# Substitutions in a nanobody directed against a Spirochaetia flavodoxin-like domain

The target is a flavodoxin-like domain-containing protein from Spirochaetia.

Target sequence: MGFLLVSYSLTGHVQFLCEIIATRLGCEHLPLAVKRPYPSQGFAKFYRGGRDATFHWPVRLATPIPDLSSFSTVIIATPVWASTVSPPIDSFLRKVDLSQKKVYVVISCSGGDTRRCQQRIHALAKSNGVLGSFLSIDPKEETWERDAQLASFCTAVMQGTIYEEEGSV

Starting nanobody, numbered sequentially along the chain: QVQLVESGGGLVQAGGSLRLSCAASGSIDDIKRIGWYRQAPGKERELVAAIFILTGGTYYADSVKGRFTISRDNAKNTVYLQMNSLKPEDTAVYYCAARLFSSRKKYWGQGTQVTVSS

Structure prediction before any mutation:
């Protein structure tokens, strides 16, 4: 049973989560890069990243996409940009066929609104369903108690079962 | 907010069939998935089947694969669980639950009893 973790991270929080996940699963990790990197600061970061995400414009990936046939399970890790999925992950999902794969999602978001991001990923994955979403909301408030939730997520991934994230009320 | 109302439980002989219904109301457009869970006496509540609203994709626990079918009637905002070839170990209270895109909260119905006699 093969696991592939596909991620995009600009500021490092998604990368941090992915390092934990890859260690727990012993999985292959594909960090996406784009041919024209986004600025990390300033007005251009806000304008260009927000524009591409808002309009779902495809971006050119620098990372070669491997043959997915050996992976039964794919984990998609993305920040939320402009209330939706990051453009590199959007472009990846458009280029691959995940219809026969188990799909899990990891989302990092400031401010708590992941709805449109989740909806976009669910629609693009074309799988039988996204079996679980791990939501890292407001990373500045992250605590070590989140480690137990992440371990539970990884257990569901290993078992191929639906992840039952505990919600606030 | 979402409200869920289950119906269709009852008593049935082993090998028989039942169809459960889960009618949803409220913030229906925000529903990510609806699942059927069951809780047998002295056991933890377990997910048996789910349907993902955007894609129509389905999930089944191994214990019910090939016997249970989950489906949705979009016009009635209702999810069904067709339970065939029922076994005494399927005896439980069955609950439907909705998971939303905008909330981590799970919204539960009140449950319906299914009893399978041998």
């Amino acid at each position: 049973m093969g696991f592939l973790l596909v991620s995009y991270s600009l500021t490092g929080h998604v990368q941090f989560l992915c390092e934990i996940i890859a260690t727990r699963l012993g999985c292959e990790h594909l960090p996406l890069a784009v041919k024209r990197p986004y600025p990390s600061q300033g007005f251009a970061k806000f304008y260009r990243g927000g524009r591409d995400a808002t309009f779902h414009w495809p971006v050119r990936l620098a990372t070669p996409i491997p043959d997915l046939s050996s992976f039964s399970t794919v984990i998609i890790a993305t920040p939320v940009w402009a209330s939706t999925v990051s453009p590199p992950i959007d472009s990846f999902l458009r280029k691959v066929d995940l219809s026969q794969k188990k799909v899990y999602v990891v989302i990092s978001c400031s401010g708590g609104d992941t709805r449109r991001c989740q909806q976009r990923i669910h629609a693009l994955a074309k799988s039988n369903g996204v079996l679980g979403s791990f939501l890292s909301i407001d990373p500045k408030e992250e605590t070590w108690e989140r480690d137990a939730q992440l371990a539970s997520f990884c257990t569901a991934v290993m078992q191929g079962t639906i992840y039952e994230e505990e919600g606030s009320v | 907010q979402v409200q869920l109302v289950e119906s269709g439980g009852g008593l049935v002989q082993a090998g028989g069939s039942l169809r459960l219904s889960c009618a949803a109301s409220g913030s229906i457009d925000d529903i990510k998935r609806i699942g059927w869970y069951r809780q047998a006496p002295g056991k933890e509540r377990e997910l048996v089947a789910a349907i993902f609203i955007l894609t129509g994709g389905t999930y089944y626990a191994d214990s019910v694969k090939g016997r249970f079918t989950i489906s949705r009637d979009n016009a009635k905002n209702t999810v069904y669980l067709q339970m065939n070839s029922l076994k005494p170990e399927d005896t439980a209270v069955y609950y439907c639950a909705a998971r939303l895109f905008s909330s981590r909260k799970k919204y539960w119905g009140q449950g319906t009893q299914v009893t399978v006699s041998s």

All structures and changes in binding described here are computed predictions, not measurements.

## 1. Phe52Val + Arg104Trp

The Phe52Val + Arg104Trp design is predicted to bind less avidly than the starting nanobody, which serves as the baseline. In the binder's CDR2, Phe52 rests against target Gly129, Val130, Leu131 and Ile162. In CDR3, Arg104 hydrogen-bonds to the backbone of target Leu135, although it lies near the like charge of target Arg146.

The variant cannot be placed reliably, so its contacts are unknown. Valine may be too small to cover the hydrophobic patch, but either substitution could be responsible. Neither is kept.

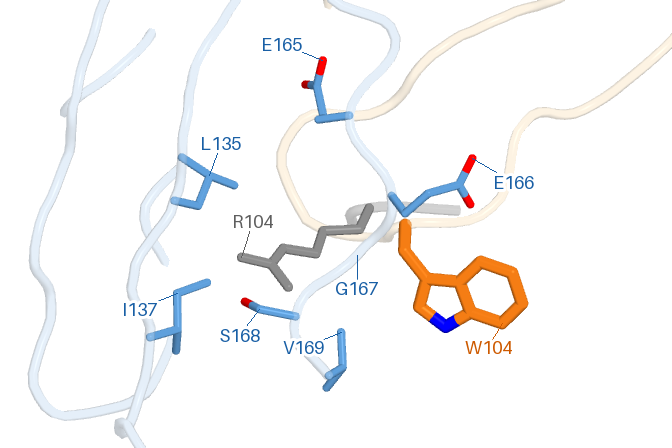
Arg104Trp, with the old side chain in gray, the new one in orange, and target residues including Leu135, Ile137 and Glu165 in blue. Dashes in these pictures mark polar contacts in a single prediction; some don't hold up in repeat predictions, and the text doesn't count them.

## 2. Arg33Lys

Once Arg33Lys is made, the binder is expected to grip the target more loosely than the baseline does. Arg33, in CDR1, lies against target Ile162 and forms a salt bridge with target Glu164. The lysine design yields no dependable binding geometry. Since the charge is conserved, the broad guanidinium group may be what matters, as it can both pack and donate several hydrogen bonds. Arginine stays.

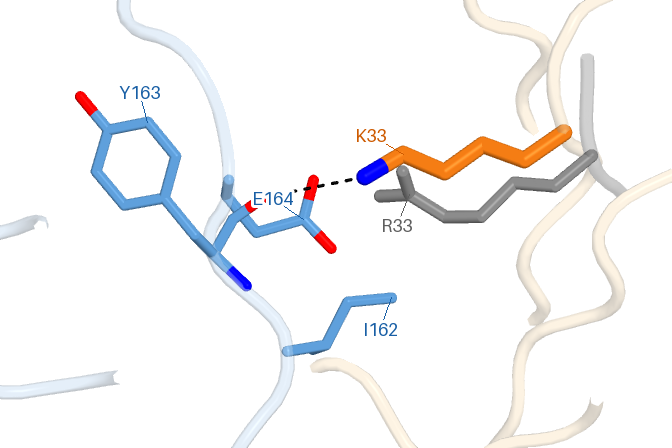
Arg33Lys beside target Ile162, Tyr163 and Glu164.

## 3. Asp30Trp + Tyr59Ala

For Asp30Trp + Tyr59Ala, the prediction is weaker binding. In the baseline, Asp30 of CDR1 pairs with the charge of target Arg115, and Tyr59 of CDR2 covers target Thr161 and Ile162. The design removes both a carboxylate and an aromatic surface, and its position on the target is uncertain. Either loss could explain the result, and the baseline is unchanged.

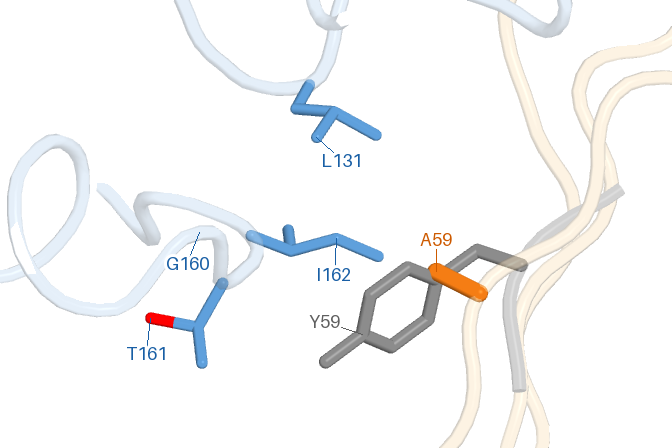
Tyr59Ala with target Leu131, Gly160, Thr161 and Ile162.

## 4. Arg104Tyr + Lys106Glu

The Arg104Tyr + Lys106Glu substitutions compromise predicted affinity. Both remove positive charge from CDR3, where Arg104 bonds to the backbone of target Leu135 and Lys106 forms a salt bridge with target Glu164. No trustworthy model of the new complex emerges. Repulsion between binder Glu106 and the target's acidic C-terminal segment is plausible, but cannot be separated from the effect of the tyrosine. The pair is discarded.

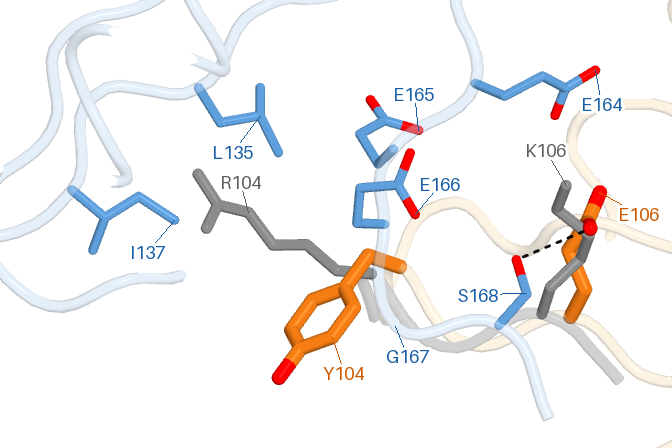
Arg104Tyr + Lys106Glu near target Leu135, Glu164 and Glu165.

## 5. Phe52Met + Thr58Val

The Phe52Met + Thr58Val design is expected to bind less avidly than the baseline and is set aside. Thr58, in CDR2, shares a main-chain hydrogen bond with target Asn128, which valine could in principle preserve. Methionine keeps binder position 52 hydrophobic, but lacks the flat ring that meets target Gly129 to Leu131 and Ile162. The ring may therefore matter, although a double substitution with an unresolved binding mode cannot establish this.

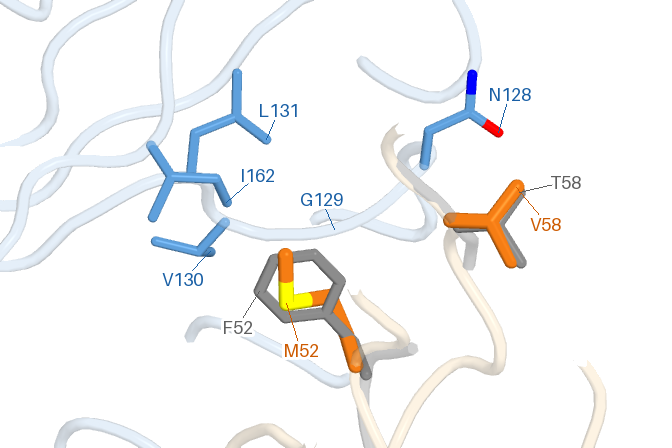
Phe52Met + Thr58Val with target Asn128 to Leu131 and Ile162.

## 6. Lys106Pro

With Lys106Pro in place, the binder is predicted to grip the target more tightly than the baseline does. This CDR3 position gives up its salt bridge with target Glu164, and the proline only grazes target Ser168, so the contacts do not explain the gain. Proline restricts the backbone and may hold the loop in a suitable conformation, which the glutamate of design 4 would not do. This design becomes the baseline.

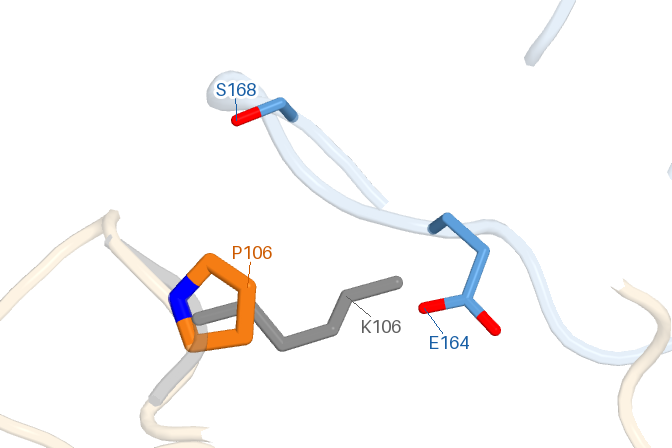
Lys106Pro alongside target Glu164 and Ser168.

## 7. Lys32Glu + Ser103Asn

For Lys32Glu + Ser103Asn, the computed result is better binding. Lys32, in CDR1, hydrogen-bonds to target Gln118, leans on target His122 and forms a salt bridge with target Glu165. Glu32 retains only the His122 contact. Position 103, in CDR3, makes no persistent target contact as either serine or asparagine.

Losing polar contacts does not obviously account for an improvement. An acid may suit the surroundings of the histidine, or Asn103 may act through the shape of its loop. Both substitutions enter the baseline.

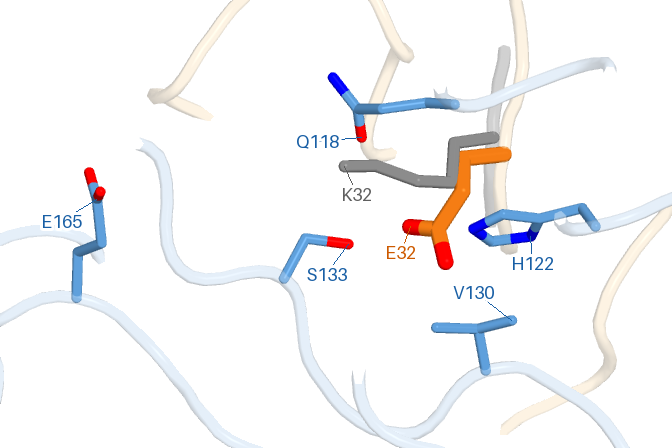
Lys32Glu among target Gln118, His122 and Glu165.

## 8. Glu32Gln

The Glu32Gln substitution severely compromises predicted affinity. Binder Gln32 still lies against target His122 and even adds a hydrogen bond to it. In CDR2, however, Leu54 loses its packing with target Gln119, and Thr58 loses its main-chain bond to target Asn128.

Glutamine is nearly the same size as glutamate, which suggests that the negative charge matters, perhaps in setting how the binder sits beside His122. That reading also fits the replacement of lysine in design 7. Glu32 is retained.

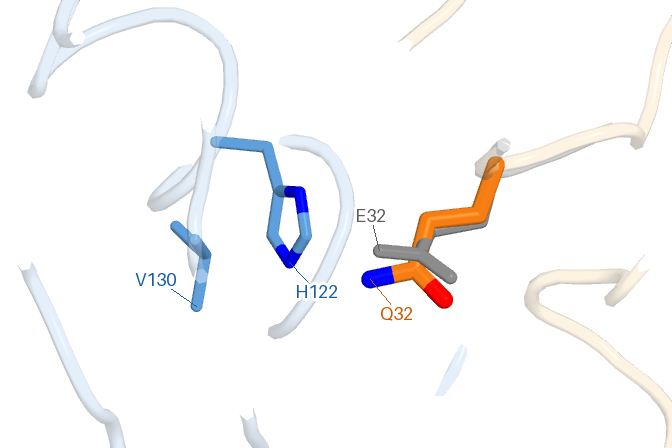
Glu32Gln next to target His122 and Val130.

## 9. Phe101Leu + Arg104Gly

The Phe101Leu + Arg104Gly design is predicted to bind far less avidly than the baseline. Phe101, in CDR3, lies along a target helix, contacting Arg115, Gln118, Gln119 and His122. Leucine preserves most of this, including a hydrogen bond from its backbone to Gln118, but no longer reaches His122. Binder Arg104 now packs and forms a salt bridge with target Glu165, which glycine scarcely contacts.

Elsewhere, binder Arg99 shifts its salt bridge from target Glu164 to Glu165, framework Tyr37 leaves target Val169, and the CDR2 hydrogen bonds to target Asn128 rearrange. Reduced helix coverage and the lost charge pair may both contribute. The baseline stands.

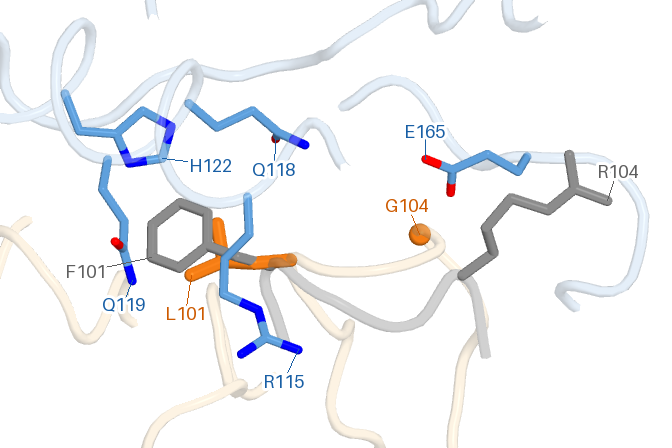
Phe101Leu + Arg104Gly with target Arg115, Gln118, Gln119, His122 and Glu165.

## 10. Ile28Thr + Leu54Ile

Once Ile28Thr + Leu54Ile is introduced, the binder is expected to hold the target more tightly than the baseline does. In CDR2, Leu54 contacts only target Gln119, whereas Ile54 also reaches His122 and Ala123 on the same helix. Position 28, in CDR1, has no stable target contact before or after.

The β-branched isoleucine may fit the helix surface well enough to outweigh the loss of the backbone-to-backbone bond between binder Thr58 and target Asn128. An indirect contribution from Thr28 cannot be excluded, and both substitutions are carried forward.

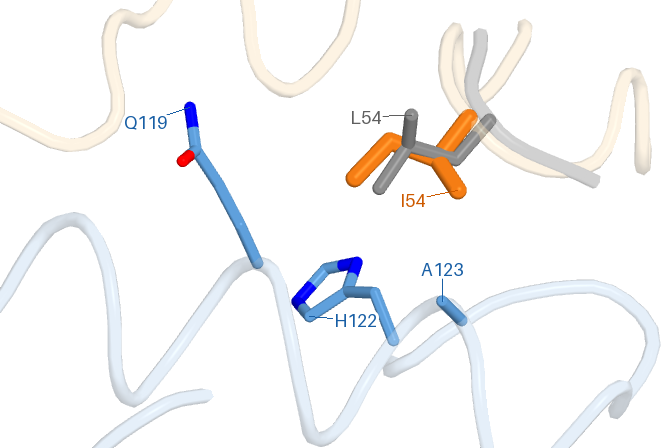
Leu54Ile with target Gln119, His122 and Ala123.

## 11. Gly57Lys + Lys105Leu

For Gly57Lys + Lys105Leu, the prediction is much weaker binding. In CDR2, Gly57 only brushes target Asn128, while lysine packs against both Ser127 and Asn128. In CDR3, position 105 exchanges a marginal contact with target Gly167 for packing against Ser168.

Despite these local gains, binder Arg33 and Arg99 both lose their salt bridges with target Glu164, and binder Phe52 loses contact with target Val130. The new side chains may displace the binder from more valuable interactions. Neither is adopted.

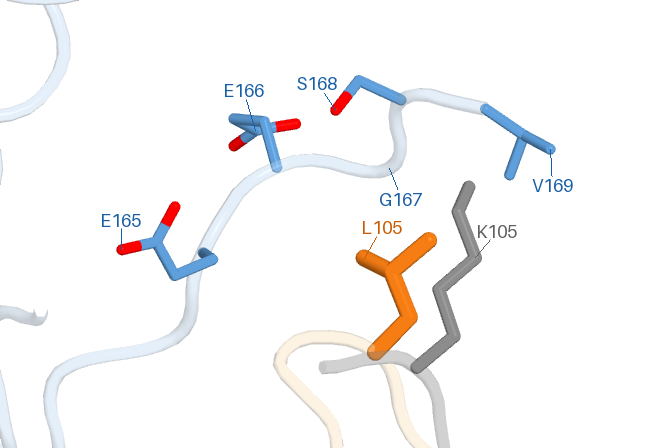
Lys105Leu beside target Glu165 to Val169.

## 12. Phe52Ile + Thr58Ser

The Phe52Ile + Thr58Ser substitutions sharply reduce predicted affinity and are rejected. In the baseline, binder Phe52 spans target Gly129, Val130, Leu131 and Ile162, while the backbone of Thr58 hydrogen-bonds to target Asn128. The variant has no reliable placement. Isoleucine, like valine and methionine, may be unable to stand in for the aromatic ring, although each of these replacements is accompanied by another substitution.

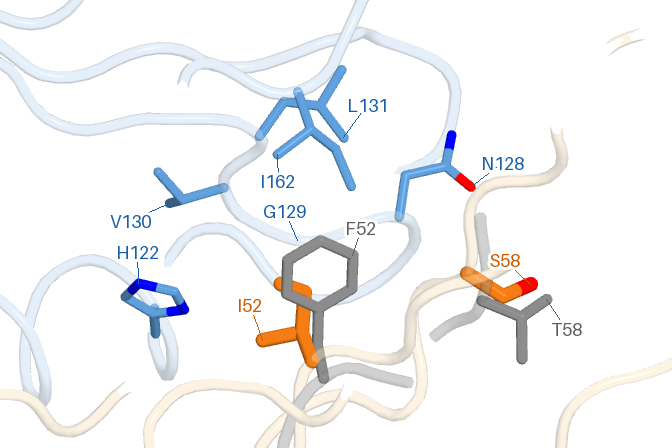
Phe52Ile + Thr58Ser near target His122, Asn128 to Leu131 and Ile162.

## 13. Gly57Ile + Phe101His

The Gly57Ile + Phe101His design is expected to bind far less avidly than the baseline, which is retained. Histidine puts a smaller, more polar ring where binder Phe101 covers the target helix from Arg115 to His122. Isoleucine adds bulk where binder Gly57 just reaches target Asn128. Poorer helix packing and strain in CDR2 are both possible, but the modelled complex is too uncertain to distinguish them.

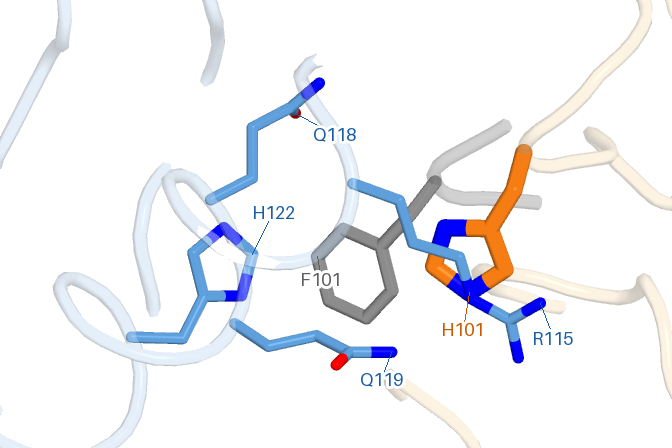
Phe101His with target Arg115, Gln118, Gln119 and His122.

## 14. Ile54Asn + Gly57Leu

With Ile54Asn + Gly57Leu, the binder is predicted to grip the target much more loosely than the baseline does. Asparagine puts an amide where binder Ile54 presents a nonpolar surface to target Gln119, His122 and Ala123, and burying it could carry a desolvation cost. Leucine at position 57 may also crowd CDR2 near target Asn128. No credible bound arrangement is available to test either inference, and both substitutions are dropped.

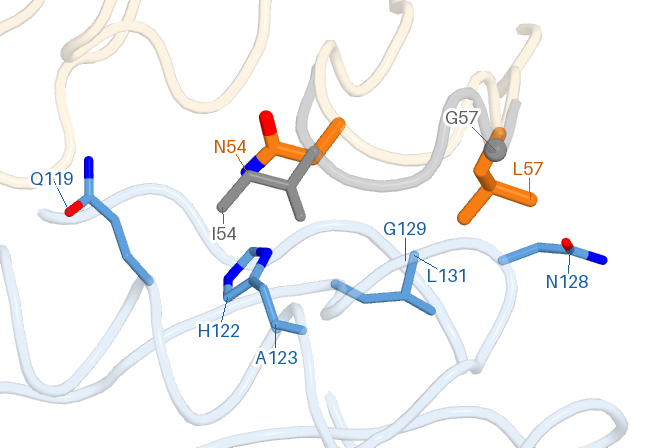
Ile54Asn + Gly57Leu near target Gln119, His122, Ala123 and Asn128.

## 15. Asp30Ala

For Asp30Ala, the computed outcome is poorer binding. In the baseline, Asp30 of CDR1 packs against target Arg115, its salt-bridge partner in the starting complex. Alanine hardly reaches that residue. This single substitution indicates that the aspartate contributes, probably through its greater reach and complementary charge, and it remains in place.

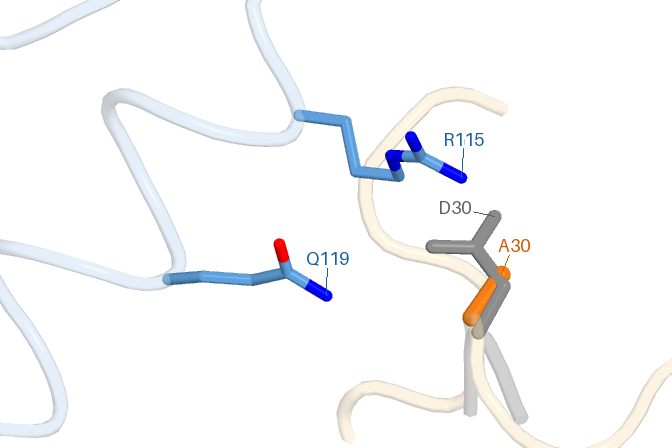
Asp30Ala beside target Arg115 and Gln119.

## 16. Gly57Ser + Arg104Trp

The Gly57Ser + Arg104Trp substitutions greatly compromise predicted affinity. Binder Ser57 gains a hydrogen bond to the backbone of target Ser127 and packs against Asn128. Binder Trp104 still contacts target Glu165 but cannot form the salt bridge. Elsewhere, binder Asp30 parts from target Arg115, and binder Arg33 and Arg99 lose their salt bridges with target Glu164.

As in design 11, added contact at position 57 accompanies lost charge pairing elsewhere, although the tryptophan could equally be the cause here. The baseline is kept.

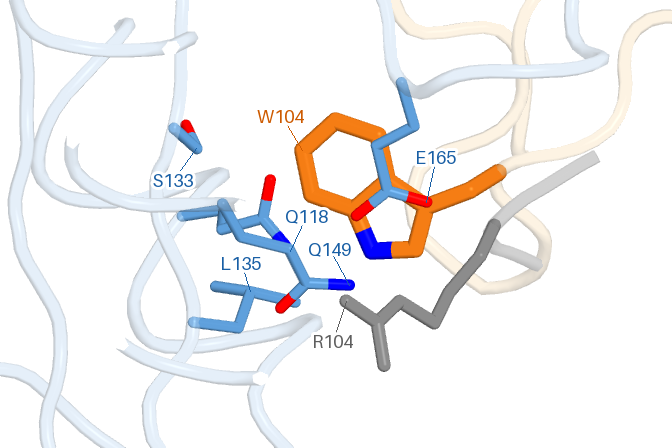
Arg104Trp with target Gln118, Ser133, Leu135, Gln149 and Glu165.

## The resulting nanobody and the target's preferences

The best design overall is design 10, which carries Ile28Thr + Lys32Glu + Leu54Ile + Ser103Asn + Lys106Pro. It is predicted to bind far better than the starting nanobody, and its interface is modelled with confidence.

Final sequence: QVQLVESGGGLVQAGGSLRLSCAASGSTDDIERIGWYRQAPGKERELVAAIFIITGGTYYADSVKGRFTISRDNAKNTVYLQMNSLKPEDTAVYYCAARLFSNRKPYWGQGTQVTVSS

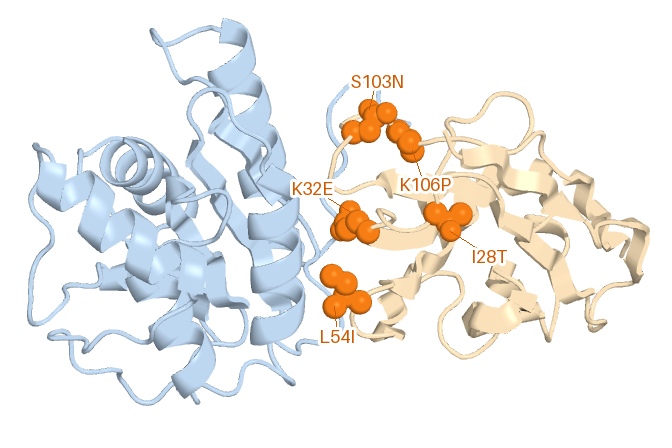
The whole final complex, with the target in pale blue, the binder in pale orange and side chains that differ from the start as orange spheres.

Along the target helix from Arg115 to Ala123, the predictions favor nonpolar packing from binder Phe101 and Ile54, together with acidic side chains at positions 30 and 32, facing target Arg115 and His122 respectively. Over the target loops bearing Gly129 to Leu131, Thr161 and Ile162, they favor keeping the aromatic binder residues Phe52 and Tyr59, supported by framework Leu47. The evidence for Phe52, Ile54, Tyr59 and Phe101 comes from paired substitutions, whereas the two acids are each tested alone.

At the target's acidic C-terminal segment, the predictions favor arginine: binder Arg33 and Arg99 pair with Glu164, and Arg104 pairs with Glu165. Binder position 106 is predicted to do better with proline, which lies against target Ser168 in the final model, than with the original lysine. Framework Tyr37 hydrogen-bonds to target Glu164 and joins binder Arg45 and Trp108 around target Val169.

The predictions disfavor removing the acids at binder positions 30 and 32, or exchanging Arg33 even for lysine. Less directly, they disfavor replacing the interface aromatics, Arg104 or Gly57. They also argue against pursuing a new local contact when it comes at the expense of the arginine salt bridges to target Glu164 or of packing against the helix.